# A minibinder for conjugal transfer protein

The target was conjugal transfer protein: MDSSTAEWIRCPVCGGKTRDKMRKDTILQNFPLFCPKCKHENLINVRDLQIVIITEPAAKTQSR

The starting minibinder was: LETFTVVTNGVTTTLRRDDNGNLIITTIGDYVFLETEFMAYEARAAFRFMKRKLRIMAKQKLSAGEAARFVREAIKEFDLAVDNGEISPHQ

Co-folded model of the target and the binder:
């Protein structure tokens, strides 16, 4: 098995390719993924090629 | 092919151009492998910008995860500067 296989990280909003790739052994926490297509930025966690969006309602004390 | 490499705190970040003229940025550390690509038309401007940012990063003792975030934030800064007209990608 080729552990160097890289997968495109896709924007969770539009599904488009981002500039970033990951591998099965990539671990990212609180990673600010930016989509150049739709211009959305999403905080994500990455593990085992799974992307979990850290999406919470805007904090009541900070909305900017 | 011009390359630029920063190694600090066991984390290696490399800027290189591929055969198509794209810029490839690789961050490799303990548990991190992250690769970023710029298309050829903006690769020259991106290379100069990122080289400057990586020189700044090299003065810090960042973990692999911290280095990946630093690189990602720098790339976002470049993209926003292009959008704002502060950087021309066609050079």
């Amino acid at each position: 098995m080729d552990s160097s296989t890289a997968e495109w990280i896709r924007c969770p909003v539009c599904g488009g390719k981002t500039r970033d790739k990951m591998r099965k052994d990539t671990i990212l926490q609180n990673f600010p993924l930016f989509c150049p297509k739709c211009k959305h930025e999403n905080l994500i966690n990455v593990r085992d090629l799974q992307i979990v969006i850290i999406t919470e309602p805007a904090a009541k004390t900070q909305s900017r | 092919l011009e390359t630029f490499t920063v190694v600090t705190n066991g984390v290696t970040t490399t800027l290189r151009r591929d055969d198509n003229g794209n810029l490839i940025i690789t961050t490799i550390g303990d548990y991190v492998f992250l690769e970023t690509e710029f298309m050829a038309y903006e690769a020259r401007a991106a290379f100069r910008f990122m080289k400057r940012k990586l020189r700044i990063m090299a003065k810090q003792k960042l973990s692999a995860g911290e280095a990946a975030r630093f690189v990602r934030e720098a790339i976002k800064e470049f993209d926003l500067a292009v959008d704002n007209g502060e950087i021309s990608p066609h050079q």

Everything said here about binding comes from computed structures and outcomes, not from measurements.

## The strand position beside target R23

Round 1 tried F33N, and the modelled interface held level, so the starting design remained the incumbent. In the binder's fourth strand, F33 had rested against target R23. Asparagine gave that up, kept the backbone hydrogen bond to target T26 and added a hydrogen bond to target D25, while binder Y31 lost its hold on target I27. The gains and losses may have cancelled.

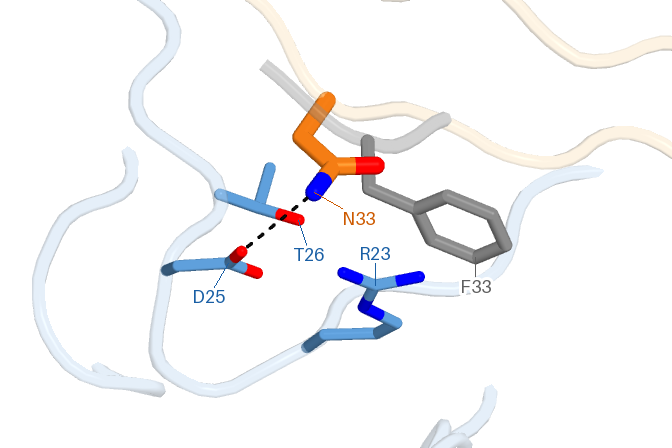
F33N beside target R23, D25 and T26, with the old side chain in gray, the new one in orange and target residues in blue. The close-ups each come from a single predicted structure, whose polar contacts are dashed; only those that persist from model to model count as bonds in the text.

## The helix facing target F31 to F34

With R72E in round 2, the modelled interface improved greatly, and this variant became the incumbent. R72, in the binder's second helix, had formed a salt bridge with target D20 and lain against target F31 and P32. Glutamate put a negative charge near D20, which you would normally avoid. But it still touched target F31 and P32, reached L33 and hydrogen-bonded to the backbone of F34. That fit against the target's strand probably outweighed the repulsion.

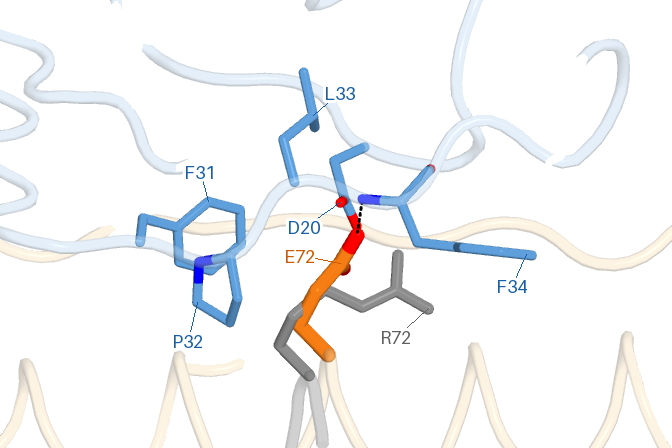
R72E with target D20 and F31 through F34.

Round 3 brought E72I, and the modelled interface deteriorated sharply. No reliable placement of the binder emerged, so there were no new contacts to read. Isoleucine's side chain cannot hydrogen-bond to the backbone of target F34, which may have mattered. E72 stayed.

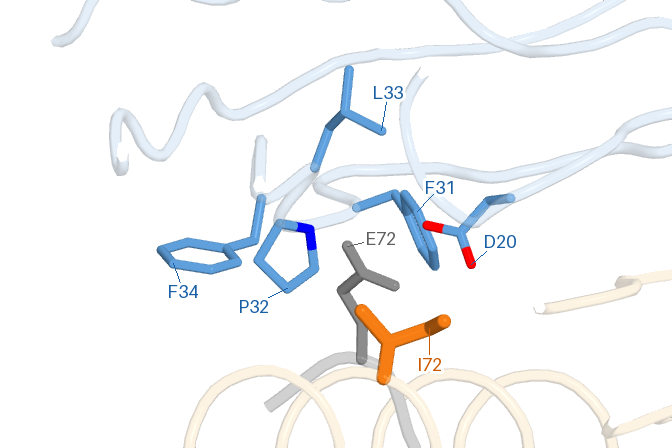
E72I with target D20, F31, P32, L33 and F34.

Under F38E+E72W, in round 4, the modelled interface also deteriorated severely, again without a dependable pose. The pair removed a strand phenylalanine that had leaned on target R19 and replaced the helix's hydrogen-bonding glutamate with a bulky ring. Either swap could have been responsible, and neither was kept.

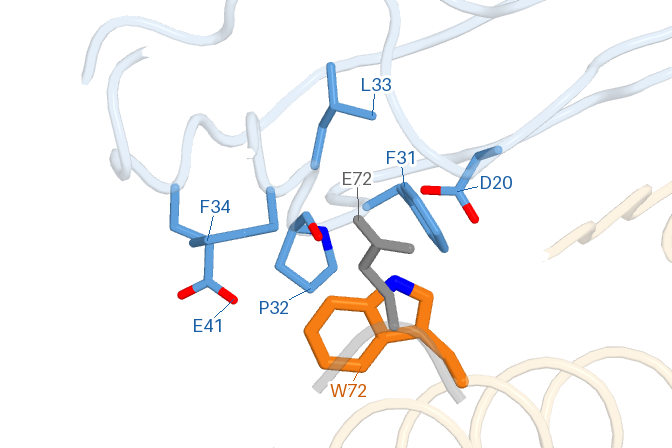
E72W with target D20, F31 through F34, and E41.

## The loop beside target I27

In round 5, Y31N improved the modelled interface and joined the incumbent. Tyrosine in this binder loop had shared a backbone hydrogen bond with target I27, although in the R72E design it no longer nestled against that residue. Asparagine kept the bond and made close contact too. Perhaps the smaller side chain let the loop settle more comfortably.

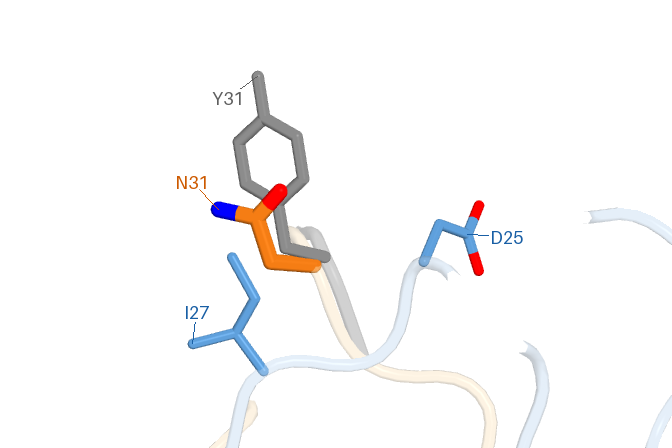
Y31N near target D25 and I27.

## Along the second helix

Round 6 tested E72Q, and the modelled interface deteriorated, leaving glutamate in place. Glutamine has nearly the same shape without the charge. It hydrogen-bonded to target D20 and stayed against target F31 and P32, but lost the L33 contact and the bond to F34's backbone. This suggested that engaging the target's strand mattered more than relieving the repulsion.

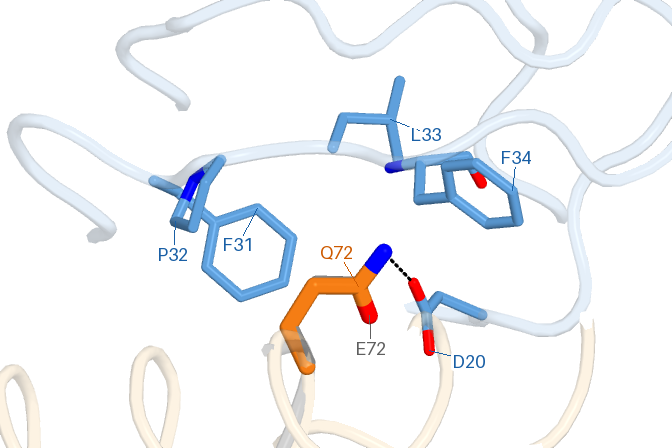
E72Q alongside target D20 and F31 through F34.

R69F, in round 7, left the modelled interface much as it was and was not adopted. Binder R69 had touched target F31 and P32 and hydrogen-bonded to the backbone of target N30. Phenylalanine met only P32, so the other contacts seemed dispensable.

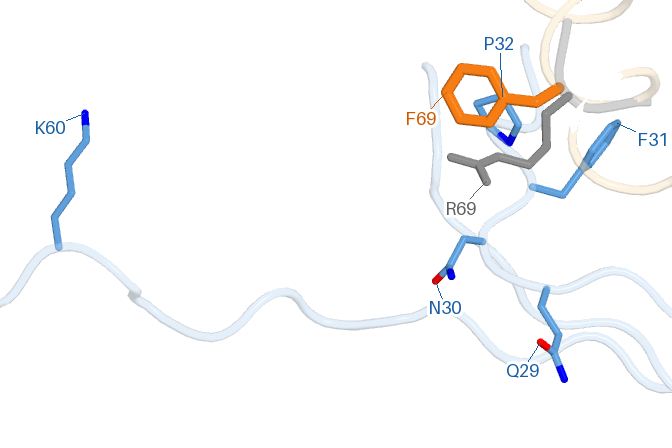
R69F near target Q29, N30, F31 and P32.

Round 8 made the swap K76R, with no real change in the modelled interface. Like lysine, arginine lay against target F34 and formed a salt bridge with target E41, which it also pressed against. Either long, positive side chain apparently served, and the incumbent kept K76.

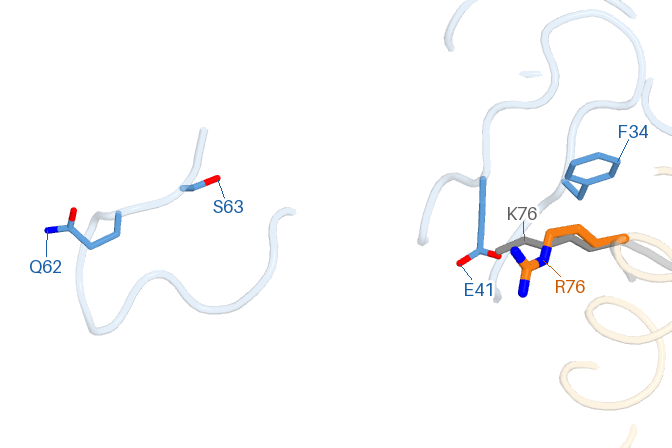
K76R beside target F34 and E41.

Round 9 combined E73R+I75V, and the modelled interface improved, so both were carried forward. Binder position 73 touched target P32 before and after. Binder I75 had only grazed target R19 and D20, and valine just brushed R19. These contacts did not explain the gain, and neither swap was tested alone.

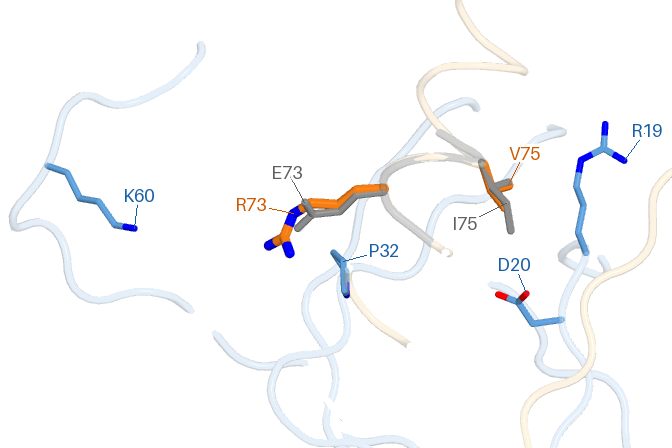
E73R+I75V with target R19, D20 and P32.

## The strand and helix around target R19 to K21

After E37W in round 10, the modelled interface was essentially unchanged, and the incumbent stood. Tryptophan preserved this strand position's backbone hydrogen bonding with target R19 and its contact with target W8. It also reached target K21, while binder T36 stopped resting on R19. The backbone probably did most of the work here.

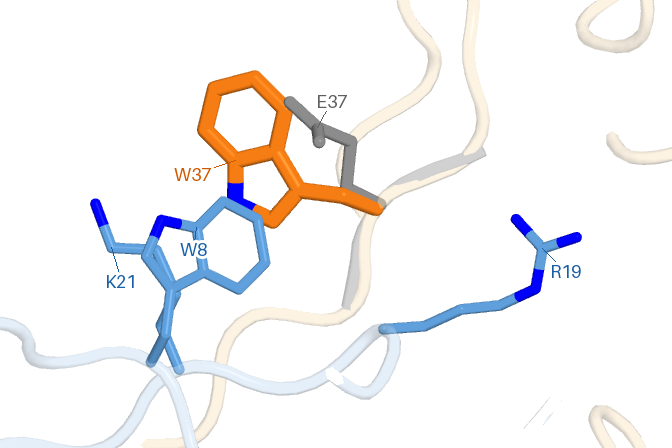
E37W among target W8, R19 and K21.

Round 11 tried E72K, and the modelled interface deteriorated badly. Lysine behaved like the original arginine, forming a salt bridge with target D20 but missing target L33 and the backbone of F34. Elsewhere, binder L34 gained contact with target M22, but binder K76 and D79 left target F34, and binder D83 lost its salt bridge to target K39. An attractive charge pair seemed to come at the expense of the helix's wider fit, and the swap was dropped.

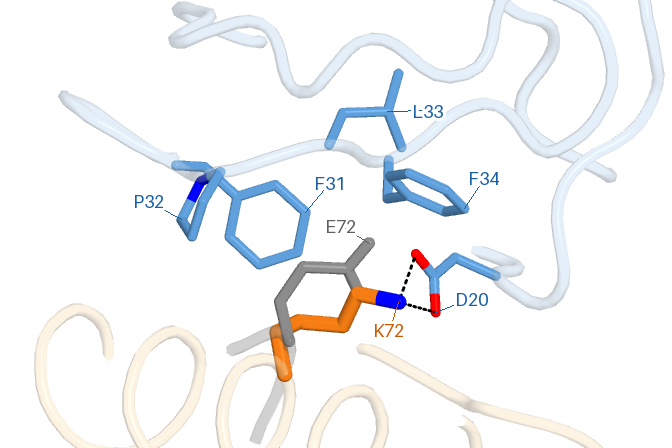
E72K facing target D20 and F31 through F34.

E72M+K76S followed in round 12, where the modelled interface deteriorated steeply and the pair was set aside. Methionine lay against target D20, F31 and P32 without reaching L33 or bonding to F34. Serine still touched target F34 but lost the salt bridge to target E41. Each swap removed a polar interaction, and their shares of the damage could not be separated.

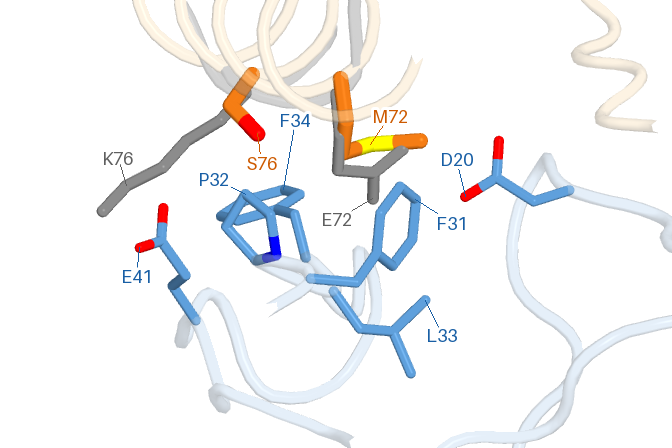
E72M+K76S with target D20, F31 through F34, and E41.

Round 13 paired N31V+E35W, and the modelled interface deteriorated heavily, with no trustworthy pose. In the incumbent, which stayed, binder N31 and E35 paired backbone to backbone with target I27 and K21, respectively. A branched residue in the loop or a large ring on the strand might have disturbed that pairing, but there were no contacts to confirm it.

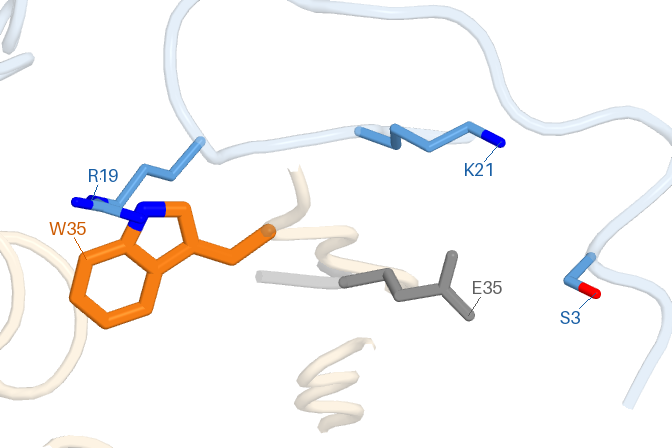
E35W near target S3, R19 and K21, with the variant laid onto the earlier design's pose.

## The first helix at target R19

With E42D in round 14, the modelled interface deteriorated greatly, so E42 was retained. Both acids, in the binder's first helix, formed a salt bridge with target R19, but with aspartate, binder E37 lost a backbone hydrogen bond to that arginine. The shorter side chain may have drawn R19 out of position. Notice that conserving the charge was not enough.

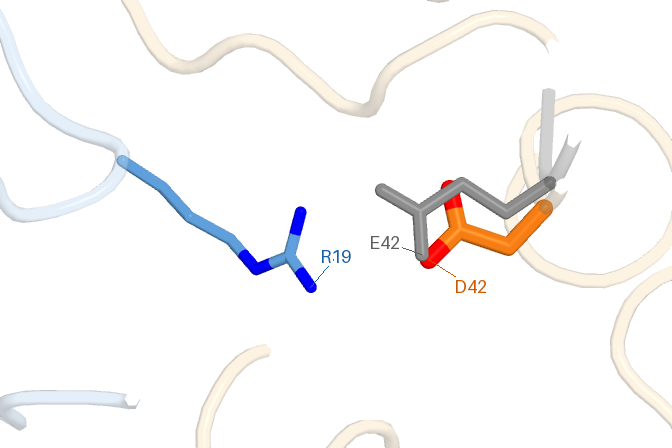
E42D beside target R19.

## The contacts with target I27 and E41

Round 15 introduced N31G, and the modelled interface deteriorated. Glycine kept the loop's backbone hydrogen bond with target I27 but no longer sat snugly against it, and binder V32 lost contact with target L28. A more flexible loop with no side chain here plausibly fitted less well. The incumbent kept N31.

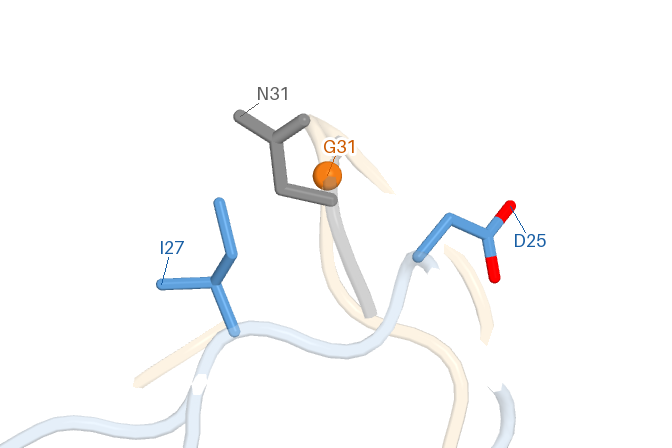
N31G near target D25 and I27.

In round 16, K76N made the modelled interface deteriorate and was not taken up. Asparagine still touched target F34 but, being neutral, could not form the salt bridge with target E41. Together with the tolerance for arginine, this pointed to a preference for a long, positive side chain at this helix position.

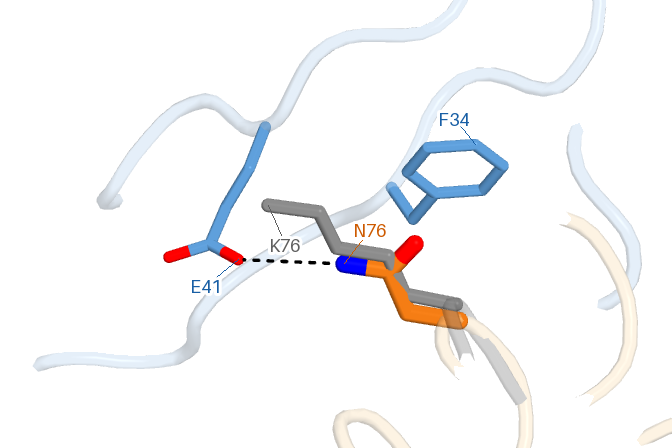
K76N beside target F34 and E41.

## The interface as a whole

The best design overall carried Y31N+R72E+E73R+I75V. Its modelled interface was confidently predicted and greatly improved over the start.

Its sequence was: LETFTVVTNGVTTTLRRDDNGNLIITTIGDNVFLETEFMAYEARAAFRFMKRKLRIMAKQKLSAGEAARFVERAVKEFDLAVDNGEISPHQ

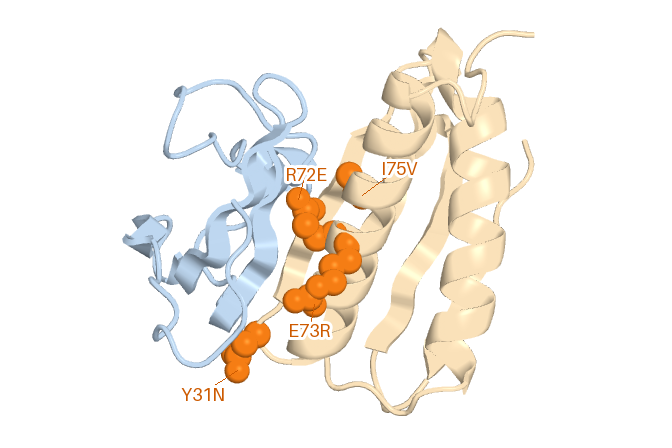
The whole final complex, with the target in pale blue, the binder in pale orange and side chains that differ from the start as orange spheres.

So what did this target want? The predictions favored a binder whose fourth strand paired with the backbone of target R19 and K21, and whose second helix covered target F31 through F34. The clearest preference was glutamate at binder position 72, the only residue tried there that was seen bonding to the backbone of target F34. They also favored glutamate at binder position 42 to hold target R19, asparagine at 31 against target I27, and lysine or arginine at 76 to meet target E41. Binder R73 and V75 were favored as a pair, while positions 33, 37 and 69 each tolerated the one alternative tried.

On the binder, the predictions argued against shortening E42, putting glycine at 31 or removing the charge at 76. Above all, they disfavored a hydrophobic or positive residue at 72, however inviting a salt bridge with target D20 looked.